# Side chains at the interface of a minibinder and Fas apoptotic inhibitory molecule 1

The target was Fas apoptotic inhibitory molecule 1: MLGGDVVAVWEVALSDGVYRIEFAHGTTTGKRIVYVNGKEVVKKDWMFKLVGKETFMIGGSNIKATINIEAVSGFSYEYSLDIDGKSLQKFVDDRAKTTKTWVFQADGTDYRVVLEKDTVDVWCNGQKMETRGEFVDDGTETHFTVGDHECCIKAVSSGKKKSGIVHSLLLDGEKIPVSTL

The starting design was a helical minibinder of 94 residues: MTRLEELREAKEAFDRAWKLIMLLYFEEPDPAGKEELRDAFDVAKGGYRAAMIEILRVLAEQGDPEAKRALEAEKADARRFGYDEEGRVIRRPR

This is the structural model for those sequences.
């Protein structure tokens, strides 16, 4: 998995999964290798230019990722990652406003559930889930199944605008804490 | 396009419709407007359920034993939530 020349590592959370990006850079040869979840997606054994940009795709929706290579001093480089045309931090901040994520284990299986708040789409372990919505007294419920488990995402309104909406995941009736990934 | 492909497209269209209406409901300030959106949501959800049931009927007719079980479960779930098998609202869904 890790090349001996890996100089940068990033993790990018998308609705369909978490993508580990590893970048190997030859500071004299201009070699560039990009791994996404351990799979080699870019390989250039020699580059005339030692700085610049390397662009590739991540995720099932083909989100554009760009590694920026900049010289800091005469012998060292700085590496940064842009996702979907934004700095990684801006992408993460924007995504935190429009998604909720729950990570849990059930029956020895790891699950990652993602709600996209702007579409009400629910993802589990890379699959978009079949869901059923209903109105309840204080908000909405979005129902789906994960393995043999009954899941429900509750959206509870305080009677105020969207900023007062709280999302909770129930797994067989038990509340799951929100995760950052 | 096959009948099953057409039904899946219909199901997807209803899926997008009820999700959009749900989001609009949270943003609607007028109680009368909220009630109209709730009525529209109920109709769109009915269409979604009807499409799902019909997909399962087609798969069950093709001999899929999982579809046979799922079909009966979907019919029961629809009744529980106030729908008939054709997606008509027969009681306001909870």
């Amino acid at each position: 998995m890790l090349g001996g020349d890996v100089v940068a590592v990033w993790e990018v959370a998308l609705s369909d999964g978490v993508y580990r990006i590893e970048f190997a850079h030859g500071t004299t040869t201009g070699k560039r290798i990009v791994y996404v979840n351990g799979k080699e997606v870019v390989k250039k054994d020699w580059m005339f230019k030692l700085v610049g940009k390397e662009t590739f795709m991540i995720g099932g929706s083909n989100i554009k990722a760009t590694i920026n290579i900049e010289a800091v001093s005469g012998f060292s480089y700085e590496y940064s990652l842009d996702i979907d045309g934004k700095s990684l931090q801006k992408f993460v901040d924007d995504r935190a406003k429009t998604t909720k994520t729950w990570v849990f284990q059930a029956d020895g299986t790891d699950y990652r559930v993602v709600l996209e708040k702007d579409t009400v789409d629910v993802w589990c372990n890379g699959q978009k889930m079949e869901t059923r919505g209903e109105f309840v007294d204080d908000g909405t419920e979005t129902h789906f199944t994960v393995g043999d488990h009954e899941c429900c995402i509750k959206a509870v309104s305080s009677g105020k605008k969207k900023s007062g909406i709280v999302h909770s995941l129930l797994l067989d009736g038990e509340k799951i804490p929100v995760s950052t990934l | 396009m096959t009948r099953l492909e057409e039904l899946r497209e219909a199901k997807e269209a209803f899926d997008r419709a009820w999700k959009l209406i749900m989001l609009l409901y949270f943003e609607e300030p007028d109680p009368a407007g909220k009630e109209e959106l709730r009525d529209a949501f109920d109709v769109a959800k009915g269409g979604y359920r009807a499409a799902m049931i019909e997909i399962l009927r087609v798969l069950a007719e093709q001999g899929d034993p999982e579809a046979k079980r799922a079909l009966e479960a979907e019919k029961a779930d629809a009744r529980r939530f106030g729908y008939d098998e054709e997606g008509r609202v027969i009681r306001r869904p909870r």

Let's begin with the site, a stretch of target strands and neighbouring loops. It offered nonpolar surface at Val120, Gly133 and Phe135, among charged residues such as Asp118, Asp121, Glu130 and Arg132. The binder's first helix lay across it, while the second and third approached the segment from Glu130 to Phe135. As we go, any residue numbered above 100 is the target's, and the others are the binder's.

Every structure and binding effect here was inferred by computation, and none was observed in an experiment. Each candidate carried one mutation and was compared with the working design, the best up to that point.

## 1. Position 27

The first candidate put histidine in place of Glu27, and it was level with the starting design by the score. The glutamate, on the first helix, had only grazed the target's Lys162, and histidine found no lasting partner. So marginal a contact apparently counted for little. Glutamate stayed.

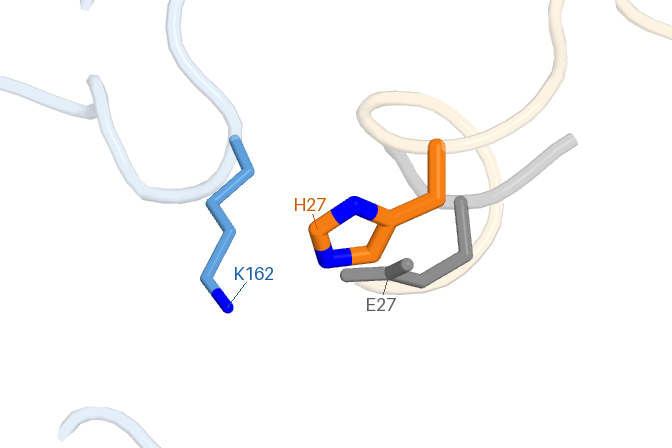
Histidine (orange) in place of Glu27 (gray), with the target's Lys162 in blue. Each close-up shows one of several predicted models, with close polar atoms joined by dashes; a bond that most other predictions lack is treated as absent in the text.

## 2. Position 94

Valine in place of Arg94 made no real difference to the score and was not kept. At the very end of the binder's chain, arginine had brushed the target's Glu134 and Phe135, whereas valine made no consistent contact.

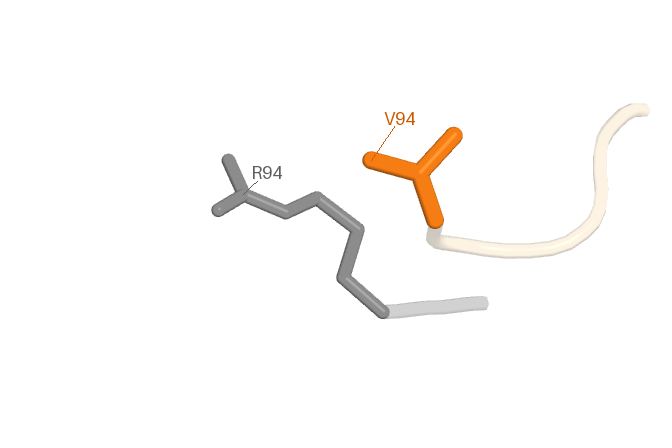
Valine in place of Arg94, with the old binder overlaid on the new pose and no target residue near enough to draw.

## 3. Position 23

With glutamate in place of Leu23, the candidate was far inferior by the score. Leucine, on the first helix, had rested against the target's Asp118, Thr119 and Val120. The mutant could not be placed reliably on the target, so we have no new contacts to read. Plausibly, it both lost nonpolar packing and brought a negative charge up to Asp118. Leucine stayed.

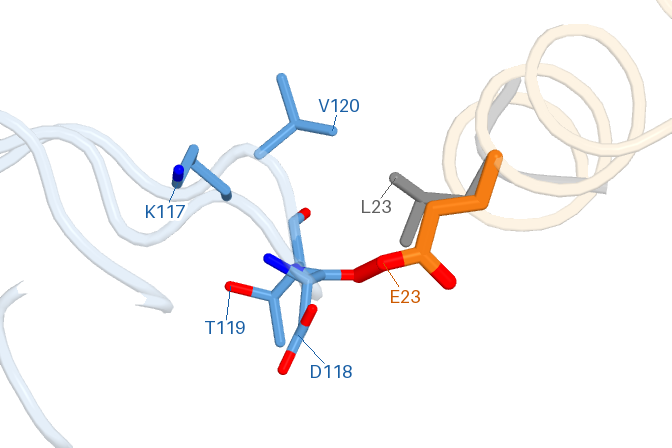
Glutamate in place of Leu23, with the target's Lys117 through Val120.

## 4. Position 25

Tryptophan in place of Tyr25 was superior by the score. From the first helix, tyrosine had lain against the target's Phe135; tryptophan kept that contact and reached Gly139 too. Glycine leaves its backbone accessible, and the broader ring probably covered that surface more fully. Trp25 entered the working design.

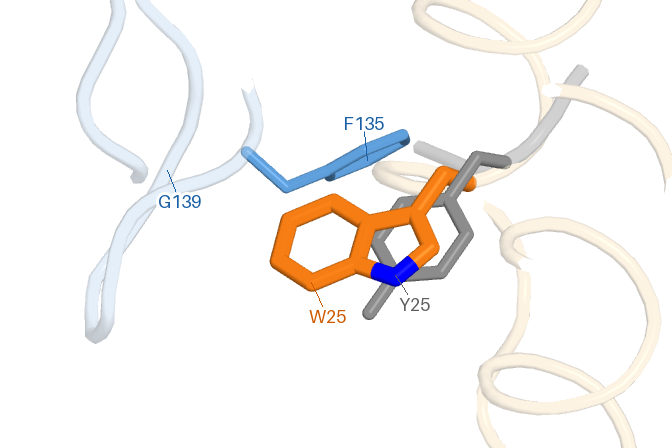
Tryptophan in place of Tyr25, with the target's Phe135 and Gly139.

## 5. Position 45

Next came methionine in place of Lys45, which was inferior by the score and was set aside. This second-helix lysine had donated a hydrogen bond to the backbone of the target's Gly133. A methionine side chain cannot do that, and in these surroundings it settled on nothing else. The binder's Tyr48 also lost its hydrogen bond to Glu130, and Phe41 left Gly133. New packing elsewhere, against Arg132, apparently did not compensate.

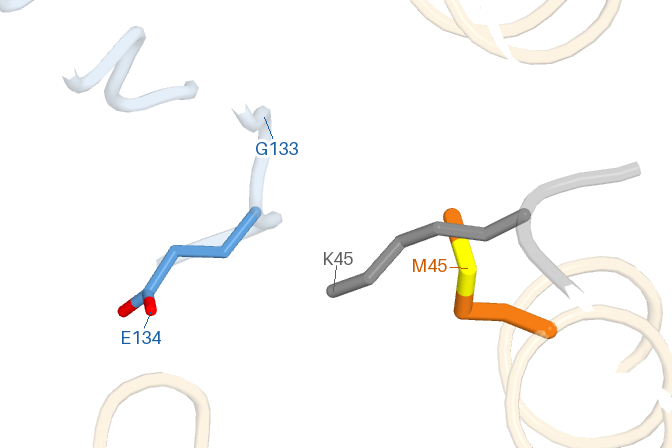
Methionine in place of Lys45, with the target's Gly133 and Glu134.

## 6. Position 23

Arginine in place of Leu23 gave a candidate inferior by the score. It touched the target's Asp118 and hydrogen-bonded to its backbone, but gave up leucine's contact with Val120. Charges of both signs had now fared poorly here, suggesting that nonpolar packing against the valine was what mattered. Leucine was retained.

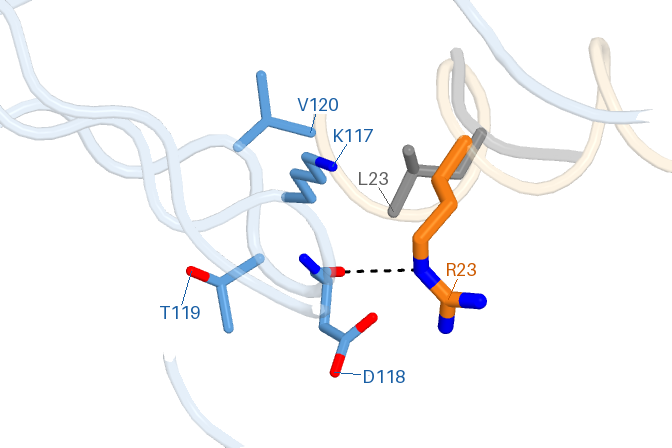
Arginine in place of Leu23, with the target's Lys117 through Val120.

## 7. Position 38

By the score, tryptophan in place of Arg38 was inferior, so arginine remained. From the second helix, arginine had leaned on the target's Phe135, and tryptophan extended that contact to Val136 and Asp137. Among other shifts, however, the binder's Trp18 came away from Thr131 and Arg132. The bulky ring may have enlarged its own footprint at the expense of the overall fit.

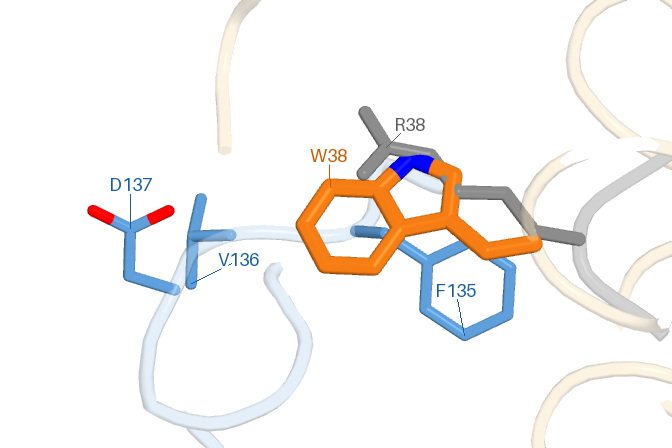
Tryptophan in place of Arg38, with the target's Phe135, Val136 and Asp137.

## 8. Position 11

Glutamate in place of Lys11 left the score about where it was. On the first helix, a salt bridge to the target's Glu130 became a pairing of like charges, and packing shifted further along the helix. You might have expected a penalty, and the contacts do not clearly explain its absence. Lysine stayed.

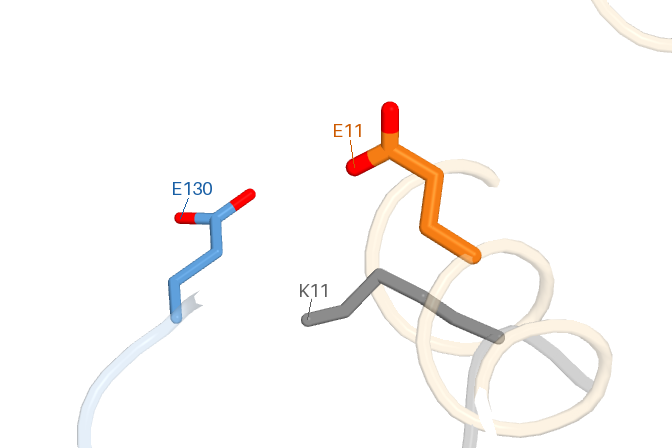
Glutamate in place of Lys11, with the target's Glu130.

## 9. Position 94

Histidine in place of Arg94 scored on a par with the working design and was not adopted. Arginine's glancing contact with the target's Glu134 disappeared, and nothing stable replaced it. As with valine, the binder's tail seemed to contribute little.

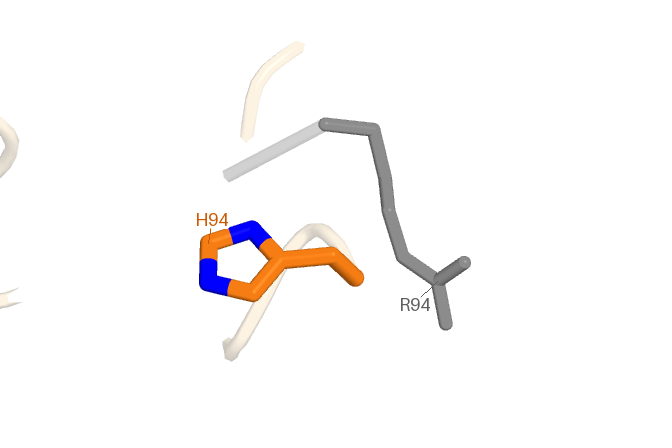
Histidine in place of Arg94, with the old binder overlaid on the new pose and no target residue near enough to draw.

## 10. Position 49

Phenylalanine in place of Arg49 proved superior by the score. The second-helix arginine had held its positive charge near the target's Arg132, whereas phenylalanine packed against that residue. An aromatic face suits arginine's flat, charged end, so the mutation probably exchanged repulsion for attraction. The binder's Phe81 also gained contact with Arg132 and His143. Phe49 was carried forward alongside Trp25.

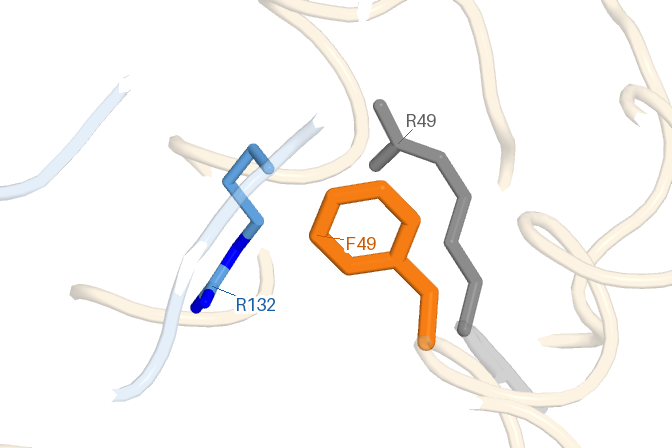
Phenylalanine in place of Arg49, with the target's Arg132.

## 11. Position 77

With leucine in place of Asp77, the score was essentially unchanged. On the third helix, a salt bridge to the target's Arg132 gave way to packing against the same side chain. The two interactions may have been of similar worth, and aspartate was kept.

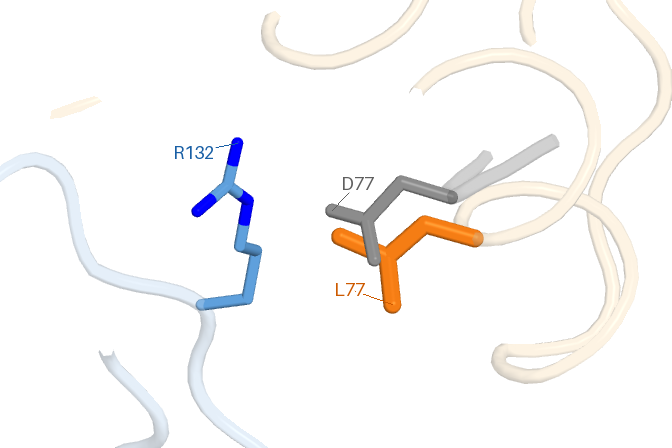
Leucine in place of Asp77, with the target's Arg132.

## 12. Position 45

Arginine in place of Lys45 was neither superior nor inferior by the score. Both long, positive side chains donated a hydrogen bond to the backbone of the target's Gly133, which likely made them interchangeable. The working design did not change.

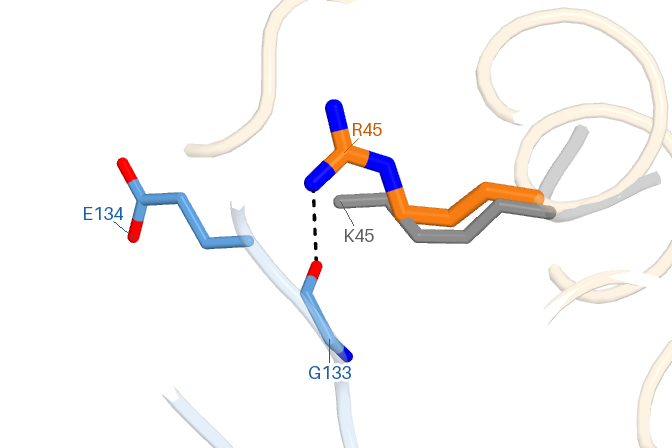
Arginine in place of Lys45, with the target's Gly133 and Glu134.

## 13. Position 18

The candidate with phenylalanine in place of Trp18 was comparable by the score. Tryptophan, on the first helix, had covered the target's Thr131, Arg132 and Gly133; the smaller ring only skimmed Thr131 and Gly133. The contacts leave it unclear why that cost nothing appreciable. Tryptophan remained.

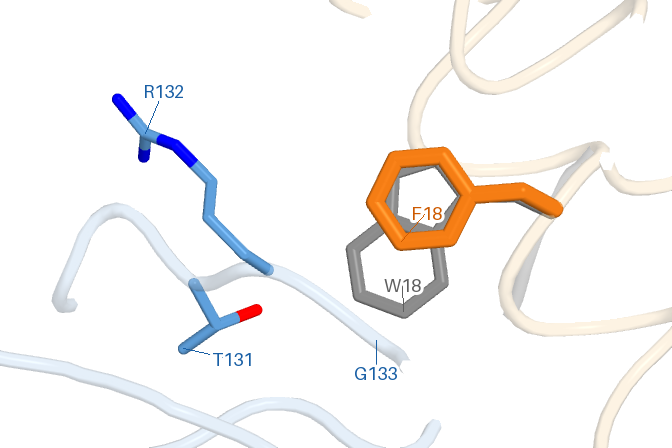
Phenylalanine in place of Trp18, with the target's Thr131, Arg132 and Gly133.

## 14. Position 19

Arginine in place of Lys19 came out inferior by the score and was dropped. The first-helix lysine had lain against the target's Val120 and formed a salt bridge with Asp121. Arginine kept the packing and made hydrogen bonds to Thr131 and the Val120 backbone, but lost the bridge. The placement of the charge therefore seemed to matter more than the added bonds.

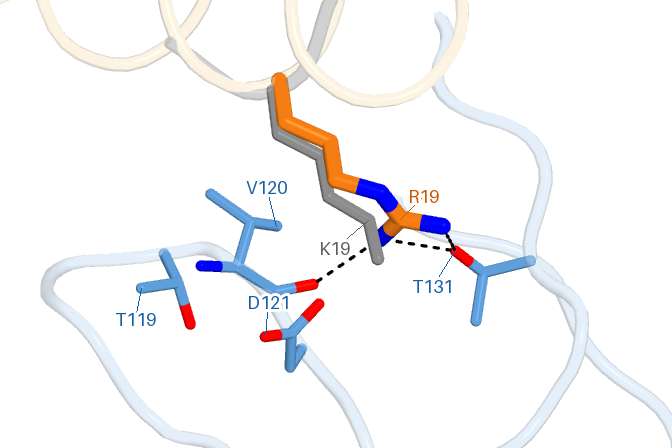
Arginine in place of Lys19, with the target's Val120, Asp121 and Thr131.

## 15. Position 41

Threonine in place of Phe41 was inferior by the score. From the second helix, phenylalanine had spanned the target's Gly133 and Phe135, while threonine reached only Phe135. The binder's Trp18 also lost touch with Thr131. A short, polar side chain probably left this strand poorly covered, and phenylalanine stayed.

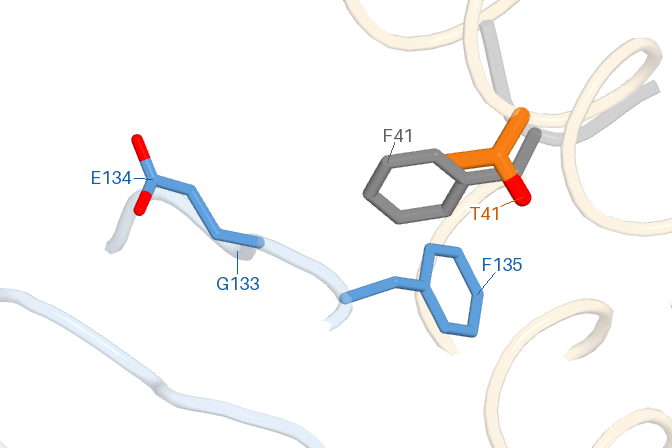
Threonine in place of Phe41, with the target's Gly133, Glu134 and Phe135.

## 16. Position 45

Methionine in place of Lys45 was tried on the current working design, and it was superior by the score. The hydrogen bond to the target's Gly133 was lost again, but this time methionine settled against Arg132 and Gly133.

What had changed since candidate 5? The only sequence difference was Phe49, one helical turn away. Its ring plausibly gave methionine a nonpolar neighbour and helped seat it on the target. Met45 joined the working design.

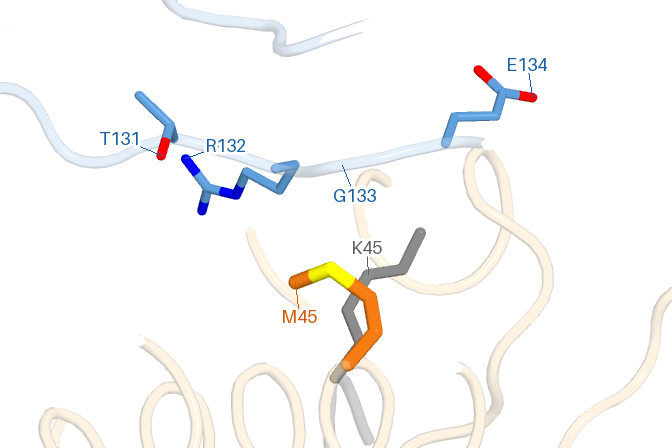
Methionine in place of Lys45, with the target's Thr131 through Glu134.

## 17. Position 81

Lysine in place of Phe81 roughly tied with the working design by the score and was not taken up. From the third helix, both residues lay against the target's Arg132, Glu134 and His143, so lysine's hydrocarbon stem may have stood in for the ring. The binder's Asp77 lost its salt bridge to Arg132 without evident cost.

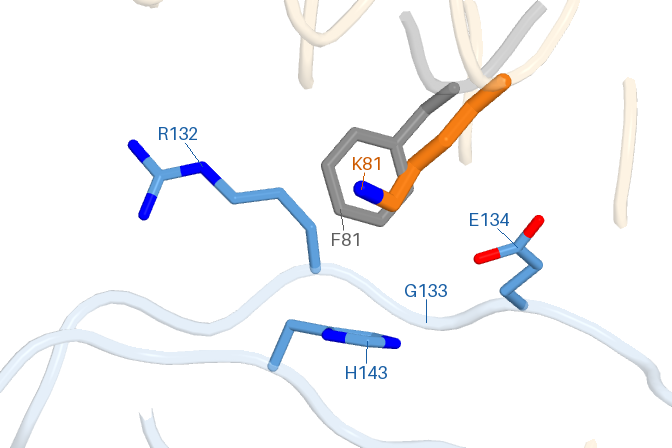
Lysine in place of Phe81, with the target's Arg132, Glu134 and His143.

## The final design and what the predictions favored

The best design overall was candidate 16, with tryptophan in place of Tyr25, methionine in place of Lys45 and phenylalanine in place of Arg49. It was far superior to the start by the score, and its interface was predicted with confidence.

Its sequence was: MTRLEELREAKEAFDRAWKLIMLLWFEEPDPAGKEELRDAFDVAMGGYFAAMIEILRVLAEQGDPEAKRALEAEKADARRFGYDEEGRVIRRPR

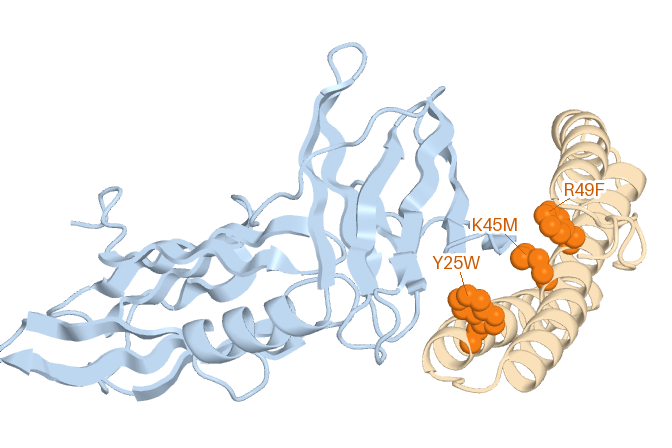
The final complex, with the target pale blue, the binder pale orange and the side chains changed from the start as orange spheres.

So what did this target want? The predictions favored broad nonpolar cover along its strands: tryptophan at binder position 25 over Phe135 and Gly139, phenylalanine at 41 over Gly133 and Phe135, and phenylalanine at 49 against Arg132. Methionine at 45 was favored only with Phe49 present; beside Arg49, the hydrogen-bonding lysine did better. The binder's Met22 and Phe26 also packed into the modelled interface, though neither was varied.

Around the target's Val120 and Asp121, the predictions favored leucine at 23 and a salt-bridging lysine at 19. Positions 11, 18, 27, 77, 81 and 94 tolerated the replacements tried. The choices to avoid, by these same predictions, were arginine at 19 or 49, tryptophan at 38, a small polar residue at 41, and a charge at 23, above all a negative one.